# A nanobody against a Thermoprotei C2H2-type domain

The nanobody covered a largely helical surface of a C2H2-type domain-containing protein from Thermoprotei, where acidic side chains lay beside exposed hydrophobic ones and a cysteine-bearing loop.

Target sequence: MPSASALASKLVPYVARIAAGIRVDRKKIEEIAGPSMARIALEVIDRVVPWIVTTRNGLLRCGLCGKGPFTKRGLYLHLIRVHQADIRYMIEDELERLIKVMHTYGAWKI

Starting nanobody: QVQLVESGGGLVQAGGSLRLSCAASGITSDIAWMAWYRQDPGKQRALVARIFRRGFTYYDDSVKGRFTISRDNAKNTVHLQMNSLKPEDTAVYYCNAKEGGSAIEYWGQGTQVTVSS

The two are predicted to dock like this:
Amino acid sequence: MPSASALASKLVPYVARIAAGIRVDRKKIEEIAGPSMARIALEVIDRVVPWIVTTRNGLLRCGLCGKGPFTKRGLYLHLIRVHQADIRYMIEDELERLIKVMHTYGAWKI
Amino acid sequence: QVQLVESGGGLVQAGGSLRLSCAASGITSDIAWMAWYRQDPGKQRALVARIFRRGFTYYDDSVKGRFTISRDNAKNTVHLQMNSLKPEDTAVYYCNAKEGGSAIEYWGQGTQVTVSS
């Protein structure tokens, strides 16, 4: 069974694209996570994206280091080249947190 | 309510060392990472170092090999050991903490570091 670390690594490019405002196919995210983890993976992405991008005067800035402004492509490349490990650890931590919550309460509250 | 208080700043000659400390109060067990940022006058805050709750660290290239971030989870304290200081390290240094599972983050008031040549 793939670990939270393995799944986090696969999700980094999608989180970076979404943060940069680049379209992604949600079906591909679901396929990567598999049926049991698809909803958790999408929730983790929603939690992490706001951490890694900010907007100032309508312009994109990196939420992790404050550099900018960037174009969409520029921010994506910056996140991958400079912050890939940061983003991976953020995704992994949130995956483990949500899995732990699931075990505590038995099922997701929907 | 979470509060972050920095200490350990001051004036030091180039080549010297300082150790910054950040004491957190009101922290729950949900802090995902803590970090140090610095801000030059007229510029944006820039990341210096980050430490995740599991111990992974990240350093800006300008400080690698000279600065070390460490964390005492039992005391909710993060430290920045700054060695081989240069005049370009002169800035206000801010402690930062990010709450897991939310968009909430906390900032200290800052501590001045001044490195004379």
């Amino acid at each position: 069974m793939p670990s939270a670390s393995a799944l986090a690594s696969k999700l980094v490019p999608y989180v970076a694209r979404i943060a940069a405002g680049i379209r992604v196919d949600r079906k591909k995210i679901e396929e990567i996570a598999g049926p049991s983890m698809a909803r958790i993976a999408l929730e983790v992405i929603d939690r992490v994206v706001p951490w890694i991008v900010t907007t100032r005067n309508g312009l994109l800035r990196c939420g992790l280091c404050g550099k900018g402004p960037f174009t969409k492509r520029g921010l994506y490349l910056h996140l991958i080249r400079v912050h890939q490990a940061d983003i991976r650890y953020m995704i992994e931590d949130e995956l483990e947190r949500l899995i732990k919550v699931m075990h505590t309460y038995g099922a997701w509250k929907i | 309510q979470v509060q972050l208080v920095e200490s350990g700043g001051g004036l030091v000659q180039a080549g010297g060392s300082l150790r910054l400390s950040c004491a957190a109060s009101g922290i729950t067990s949900d802090i995902a990472w803590m970090a140090w940022y610095r801000q030059d006058p007229g510029k944006q805050r820039a990341l210096v170092a980050r430490i995740f709750r599991r111990g992974f660290t990240y350093y800006d290239d300008s400080v690698k090999g000279r600065f070390t971030i460490s964390r005492d989870n039992a005391k909710n304290t993060v430290h920045l050991q700054m060695n081989s200081l240069k005049p370009e390290d002169t800035a206000v240094y801010y402690c930062n903490a990010k709450e897991g599972g939310s968009a909430i983050e906390y900032w200290g008031q800052g501590t001045q570091v001044t490195v004379s040549s």

All structures were predicted, and every verdict on binding was computed from them rather than measured. Numbering runs sequentially along each chain, without an antibody scheme.

Initially, the binder's CDR2 lay along the target helix carrying Asp86, Tyr89, Met90 and Asp93. CDR1 reached target Met90 and Arg97, CDR3 met Trp51 and Glu94, and the framework touched the loop at Leu64 and Cys65. Each mutant was built from the incumbent, the best design so far, and replaced it only by ranking higher.

## p.Phe52Ile and p.Ser102Asn

The mutant carrying p.Phe52Ile and p.Ser102Asn was predicted to bind more weakly than the starting design. Binder Phe52 had rested against target Asp86, Tyr89 and Met90, while the backbone of Ser102 hydrogen-bonded to target Trp51. No reliable pose emerged, so the cost of losing the flat ring could only be suspected.

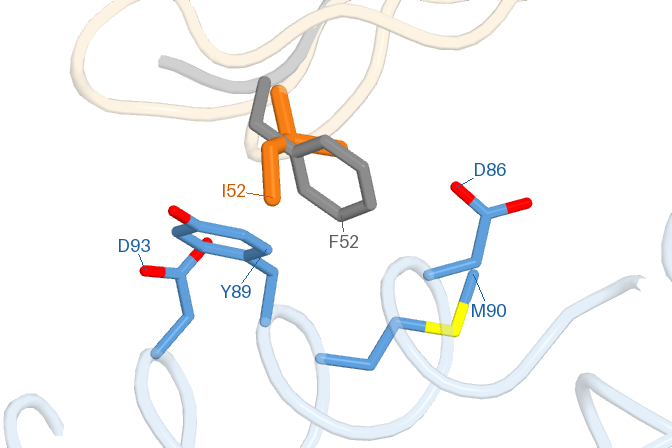
p.Phe52Ile on the earlier pose near target Asp86, Tyr89 and Met90, with the old side chain gray, the new orange and target residues blue. The close-ups each come from a single predicted structure, whose polar contacts are dashed; the text goes by what most predictions agree on, which may be fewer bonds.

## p.Arg50Trp and p.Phe52His

After p.Arg50Trp and p.Phe52His, the binder was expected to bind more loosely. Its Arg50 had formed a salt bridge with target Asp86 and a hydrogen bond to the Leu64 backbone. Tryptophan removed that charge and histidine made position 52 more polar, but the placement was too uncertain to separate their effects.

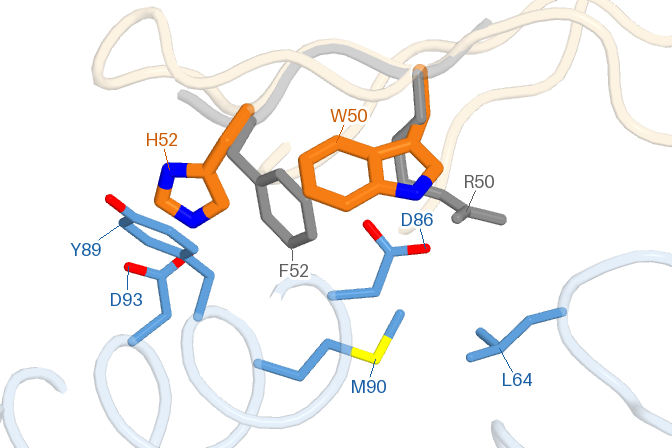
p.Arg50Trp and p.Phe52His on the earlier pose, near target Leu64, Asp86 and Tyr89.

## p.Ala32Val and p.Phe56Arg

The predicted effect of p.Ala32Val and p.Phe56Arg on binding was strongly favorable. Binder Ala32 had only grazed target Asp93, whereas valine packed against Trp51. Arg56 kept phenylalanine's contacts with target Ala85 and Tyr89 and added a salt bridge to Asp86, despite nearby Arg88. Elsewhere, binder Arg53 gained a salt bridge to target Glu94, and Arg54 lost one to Glu92. Hydrophobic packing and charge pairing may both have helped. This mutant became the incumbent.

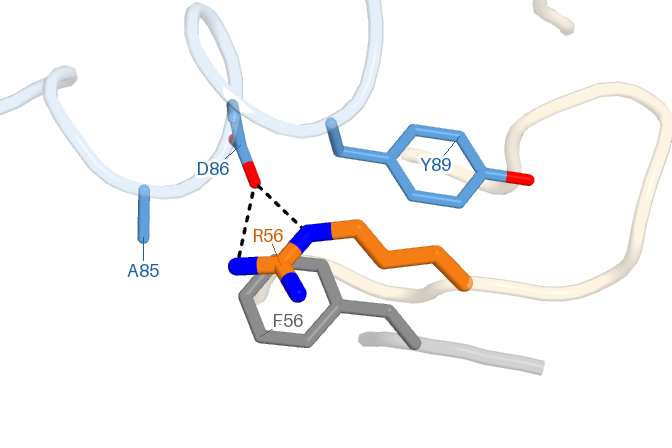
p.Phe56Arg beside target Ala85, Asp86 and Tyr89.

## p.Phe52Trp and p.Arg54Leu

With p.Phe52Trp and p.Arg54Leu, predicted binding was judged far worse than the incumbent's. Binder Arg54 had paired with target Asp93 and Glu96, which leucine could not do, and the larger ring at 52 may have crowded the helix. Without a dependable pose, both explanations remained conjecture.

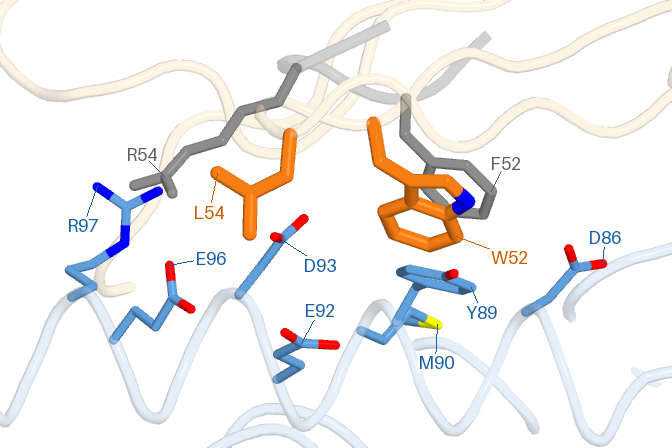
p.Phe52Trp and p.Arg54Leu near target Tyr89, Met90, Asp93 and Glu96.

## p.Phe52Asn and p.Arg54Lys

The mutant with p.Phe52Asn and p.Arg54Lys was predicted to bind far more weakly, and could not be placed with confidence. Lysine preserved the charge facing target Asp93 and Glu96, but asparagine offered little hydrophobic surface to Tyr89 and Met90. Keeping that charge was not enough in this pairing.

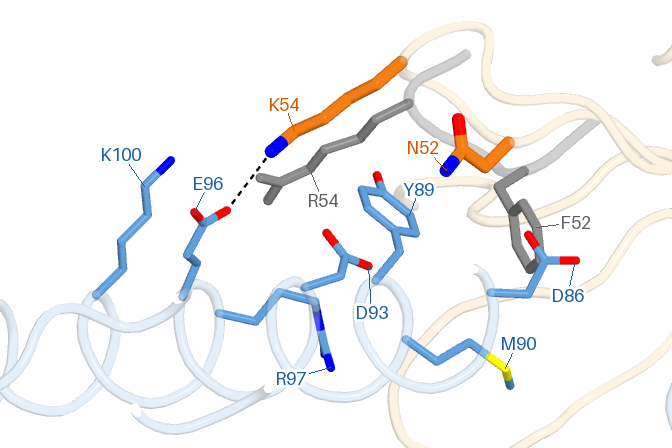
p.Phe52Asn and p.Arg54Lys near target Tyr89, Met90, Asp93 and Glu96.

## p.Val32Ala and p.Arg56Tyr

After p.Val32Ala and p.Arg56Tyr, modelled binding was much looser. Binder Ala32 only brushed target Trp51. Tyr56 still packed against target Ala85 and Tyr89, but reached Asp86 with a neutral hydrogen bond instead of a salt bridge. CDR3 also lost contacts with target Pro50 and Trp51. This supported the value of Val32 and Arg56 together, without distinguishing them.

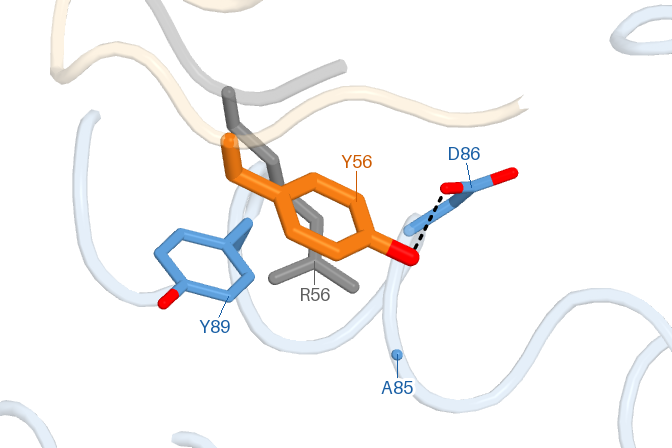
p.Arg56Tyr beside target Ala85, Asp86 and Tyr89.

## p.Asp30Ser and p.Gly100Tyr

The computed effect of p.Asp30Ser and p.Gly100Tyr was strongly detrimental. Serine removed the binder's charge partner for target Arg97. Tyrosine added bulk where the Gly100 backbone had hydrogen-bonded to target Trp51, possibly obstructing that approach, though no trustworthy pose was available to show it.

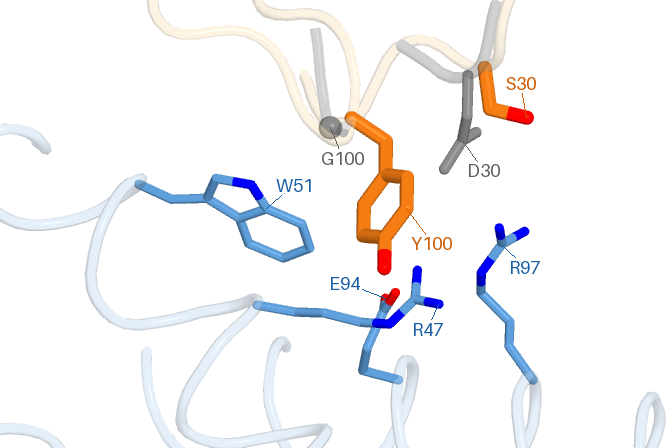
p.Asp30Ser and p.Gly100Tyr on the earlier pose, near target Trp51, Glu94 and Arg97.

## p.Phe52Lys and p.Arg56Lys

For p.Phe52Lys and p.Arg56Lys, predicted binding was far worse, and the pose was unresolved. Lysine at binder position 56 could in principle still pair with target Asp86. At 52, it replaced a ring lying against target Tyr89 and Met90 with a charged chain, plausibly the more disruptive change.

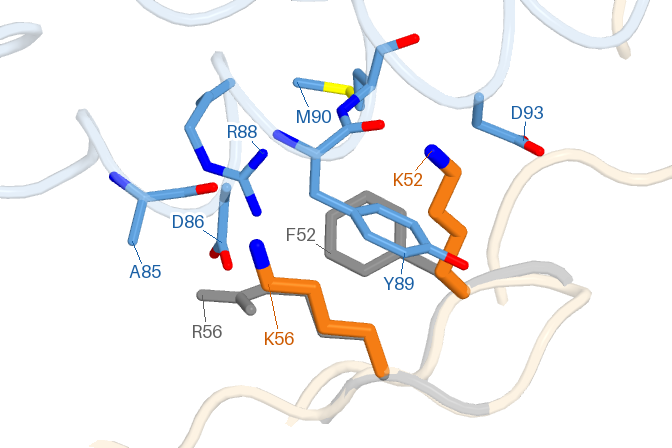
p.Phe52Lys and p.Arg56Lys on the earlier pose, near target Asp86, Tyr89 and Met90.

## p.Asp30Ala and p.Val32Thr

The mutant with p.Asp30Ala and p.Val32Thr was predicted to bind far more weakly. Binder Ala30 lost the salt bridge to target Arg97, and Thr32, valine's polar look-alike, left Trp51 and only skimmed Glu94. The binder shifted, also losing the salt bridges from its Arg50 and Arg53 to target Asp86 and Glu94. CDR1 therefore seemed to help position CDR2.

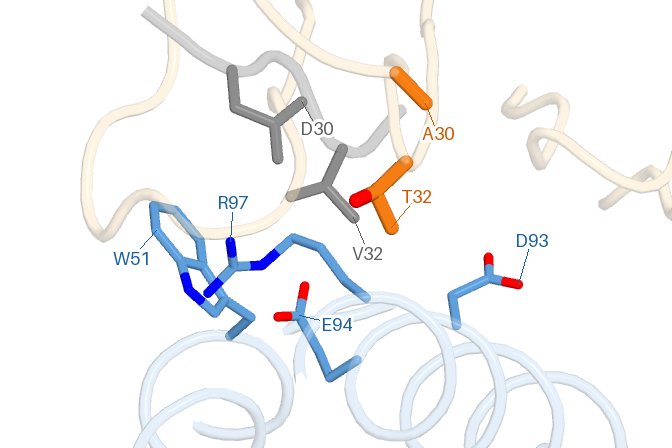
p.Asp30Ala and p.Val32Thr near target Trp51, Glu94 and Arg97.

## p.Trp33Phe and p.Arg56Leu

After p.Trp33Phe and p.Arg56Leu, the binder was expected to hold much more loosely. Its smaller Phe33 kept target Trp51 and Met90 but lost Leu64. Leu56 packed against target Asp86 and Tyr89 with no charge to complement the aspartate. As with tyrosine there, losing the salt bridge was a plausible cost.

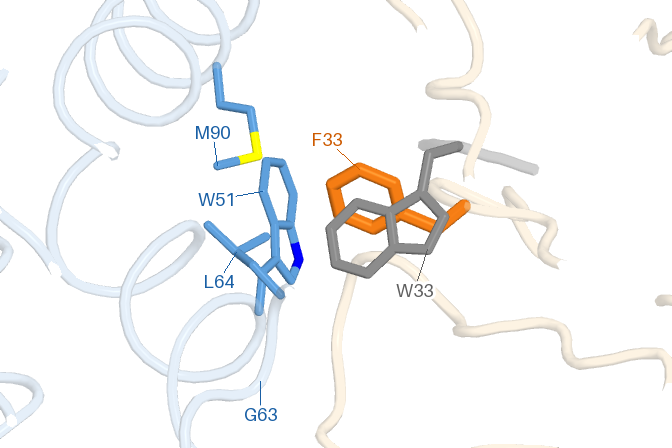
p.Trp33Phe near target Trp51, Leu64 and Met90.

## p.Gly100Gln and p.Glu105Thr

The modelled effect of p.Gly100Gln and p.Glu105Thr on binding was very unfavorable. Binder position 100 exchanged its backbone hydrogen bond to target Trp51 for packing against Asp93. Position 105, previously just brushing target Gly63, now met Trp51. The pose moved and binder Val32 and Trp33 both lost that tryptophan, so the new contacts apparently failed to compensate.

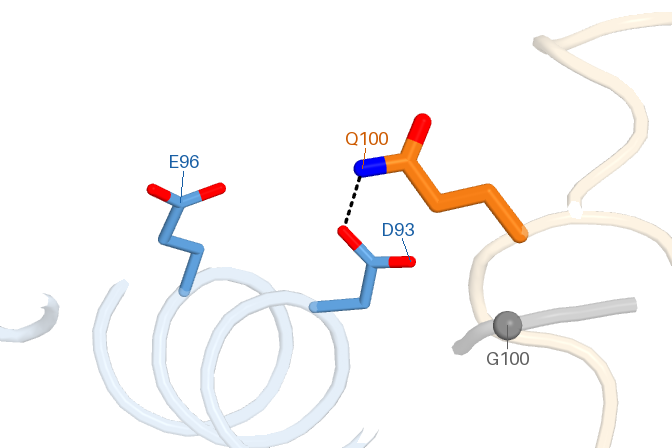
p.Gly100Gln near target Asp93 and Glu96, with the old binder laid onto the new pose.

## p.Phe52Asp and p.Arg54Leu

With p.Phe52Asp and p.Arg54Leu, predicted binding was judged far worse, and no convincing pose formed. Aspartate brought negative charge toward target Asp86 and Asp93, while leucine removed the binder's positive charge facing Asp93 and Glu96. Both changes seemed poorly suited to this acidic helix.

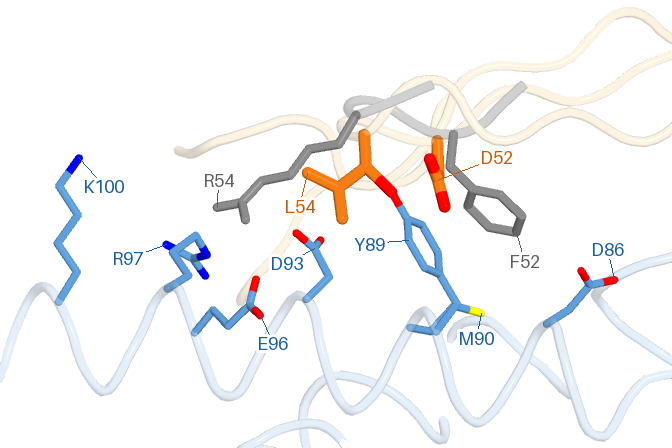
p.Phe52Asp and p.Arg54Leu near target Asp86, Asp93 and Glu96.

## p.Gly55Lys and p.Ala103Leu

The mutant carrying p.Gly55Lys and p.Ala103Leu was predicted to bind far more weakly. Binder Gly55 had scarcely met target Tyr89, and Ala103 had sat against Pro50. Losing glycine's flexibility or enlarging the alanine could have disturbed the loops, but the uncertain pose left the cause open.

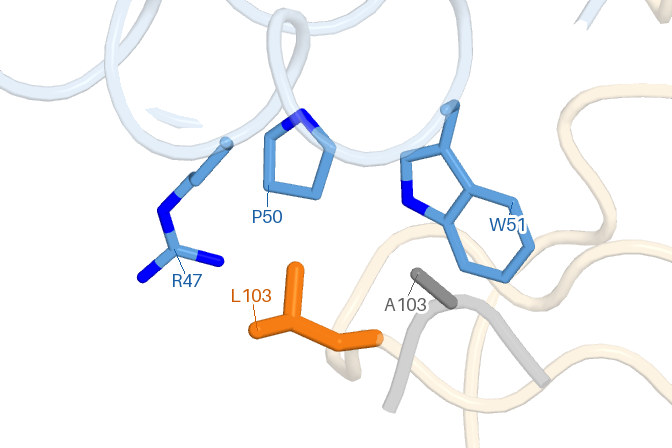
p.Ala103Leu near target Arg47, Pro50 and Trp51.

## p.Arg53Lys and p.Ala103Val

After p.Arg53Lys and p.Ala103Val, modelled binding was looser. Binder Arg53 had bridged target Asp93 and Glu94 while lying against the like-charged Arg97. Lysine, lacking arginine's broad guanidinium group, kept only Asp93. Val103 lost target Pro50, and the shifted binder no longer held its Phe52 against Tyr89. Either change could have prompted the movement.

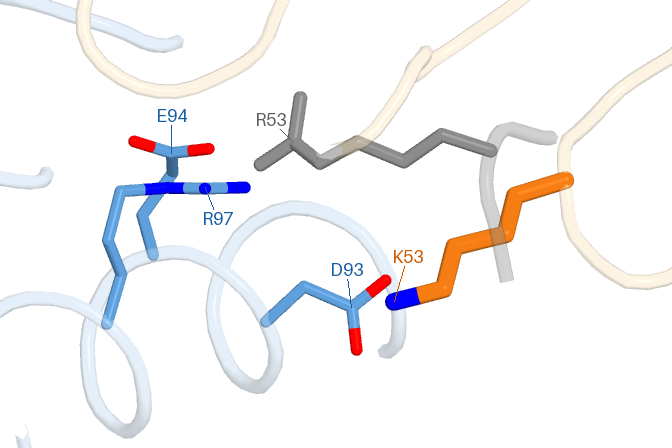
p.Arg53Lys beside target Asp93, Glu94 and Arg97.

## p.Arg53His and p.Lys98Phe

The predicted effect of p.Arg53His and p.Lys98Phe was strongly detrimental. Histidine, shorter and mostly neutral, was unlikely to replace the salt bridges to target Asp93 and Glu94. Phenylalanine displaced a flexible binder lysine that had lain against target Trp51. No credible pose showed where either ring went.

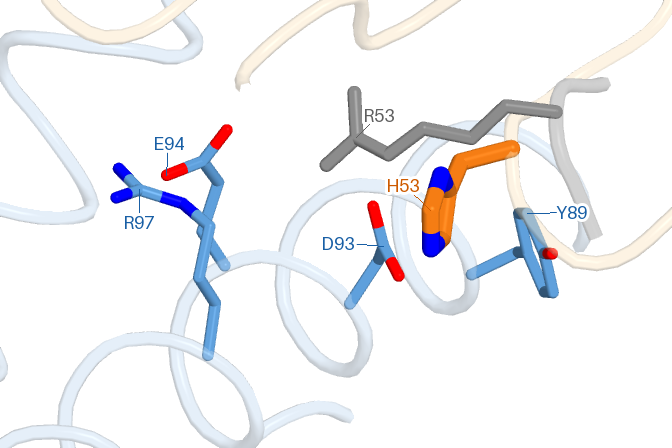
p.Arg53His near target Asp93, Glu94 and Arg97.

## p.Tyr58Ile and p.Gly100Phe

For p.Tyr58Ile and p.Gly100Phe, computed binding was far worse. Binder Tyr58 had made only marginal contact with target Asp86, and isoleucine instead met Leu64 and Cys65. Phe100 gave up the hydrogen bond to target Trp51 and lay against charged Asp93, Glu94 and Arg97. The pose shifted and salt bridges from binder Arg50 and Arg53 broke, again suggesting that bulk at 100 was costly.

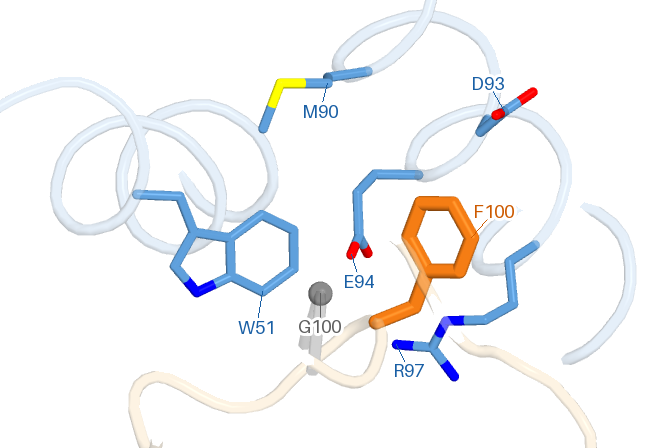
p.Gly100Phe near target Trp51, Asp93, Glu94 and Arg97, with the old binder laid onto the new pose.

## p.Trp33Phe and p.Gly100Ala

The mutant with p.Trp33Phe and p.Gly100Ala was predicted to bind more strongly and became the incumbent. Binder Phe33 retained target Leu64 and Met90 but released Trp51. Ala100 kept the backbone hydrogen bond to that tryptophan and also packed against it, suggesting there was room for a methyl group. Neither change was isolated, but Phe33's presence here pointed toward Leu56 as the earlier liability.

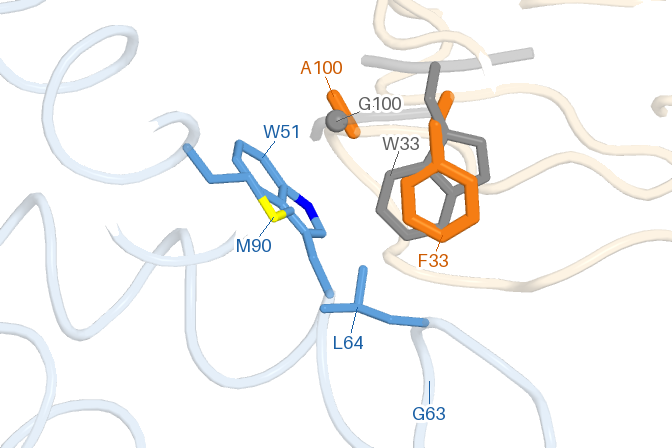
p.Trp33Phe and p.Gly100Ala near target Trp51, Leu64 and Met90.

## p.Arg54His and p.Ala100Trp

After p.Arg54His and p.Ala100Trp, the binder was expected to bind far more loosely, and its placement was unreliable. Histidine replaced the charge partner of target Asp93 and Glu96, while tryptophan put a large ring where alanine had fitted against Trp51. Earlier changes at both positions made either a plausible cause.

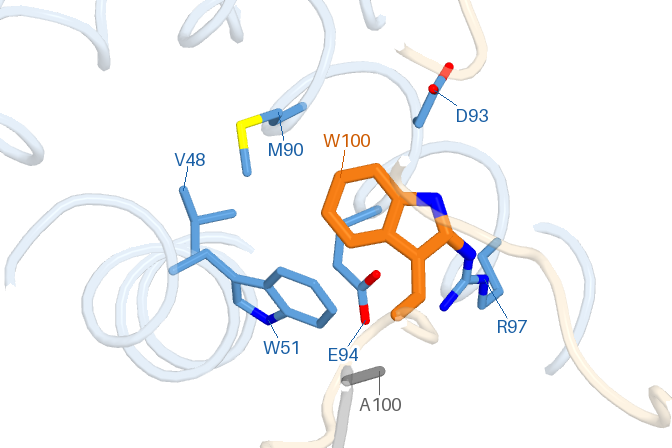
p.Ala100Trp near target Trp51, Met90 and Glu94.

## p.Tyr58Arg and p.Gly101Ile

The predicted effect of p.Tyr58Arg and p.Gly101Ile was favorable, and both were kept. Where binder Tyr58 had hardly reached target Asp86, arginine formed a salt bridge with it and a hydrogen bond to the Val82 backbone. Binder Gln44 also gained a hydrogen bond to the target Gly68 backbone. Position 101 had no persistent target contact before or after, making Arg58 the likelier contributor, though an indirect effect of isoleucine remained possible.

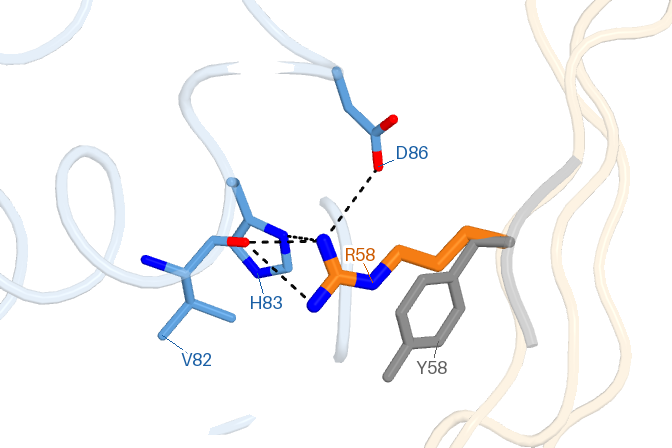
p.Tyr58Arg beside target Val82, His83 and Asp86.

## The resulting design and the target's preferences

The best design combined p.Ala32Val, p.Trp33Phe, p.Phe56Arg, p.Tyr58Arg, p.Gly100Ala and p.Gly101Ile. Its interface was confidently modelled, and its predicted binding was far better than the starting design's.

Final nanobody: QVQLVESGGGLVQAGGSLRLSCAASGITSDIVFMAWYRQDPGKQRALVARIFRRGRTRYDDSVKGRFTISRDNAKNTVHLQMNSLKPEDTAVYYCNAKEAISAIEYWGQGTQVTVSS

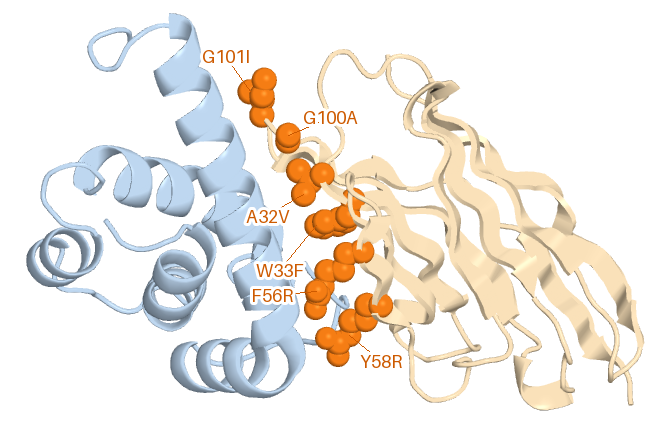
The final complex, with the target pale blue, the binder pale orange and side chains differing from the start as orange spheres.

Because changes came in pairs, the preferences at single positions remained inferences. The predictions favored arginines along the target's acidic helix: binder Arg56 and Arg58 at Asp86, Arg53 at Asp93 and Glu94, and Arg54 at Asp93 and Glu96. Binder Asp30 supplied the opposite charge for target Arg97. Among these salt bridges, binder Phe52 covered target Tyr89 and Met90, and Phe33 covered Leu64 and Met90.

Around target Pro50 and Trp51, the predictions favored compact nonpolar side chains, namely binder Val32, Ala100 and Ala103, alongside the chain of Lys98. Binder Arg50, Tyr37 and Leu47 held the target loop at Leu64 and Cys65.

The predictions argued against replacing binder Phe52, removing the charge at 30, exchanging the CDR2 arginines even for lysine, or going larger than alanine at 100 or 103.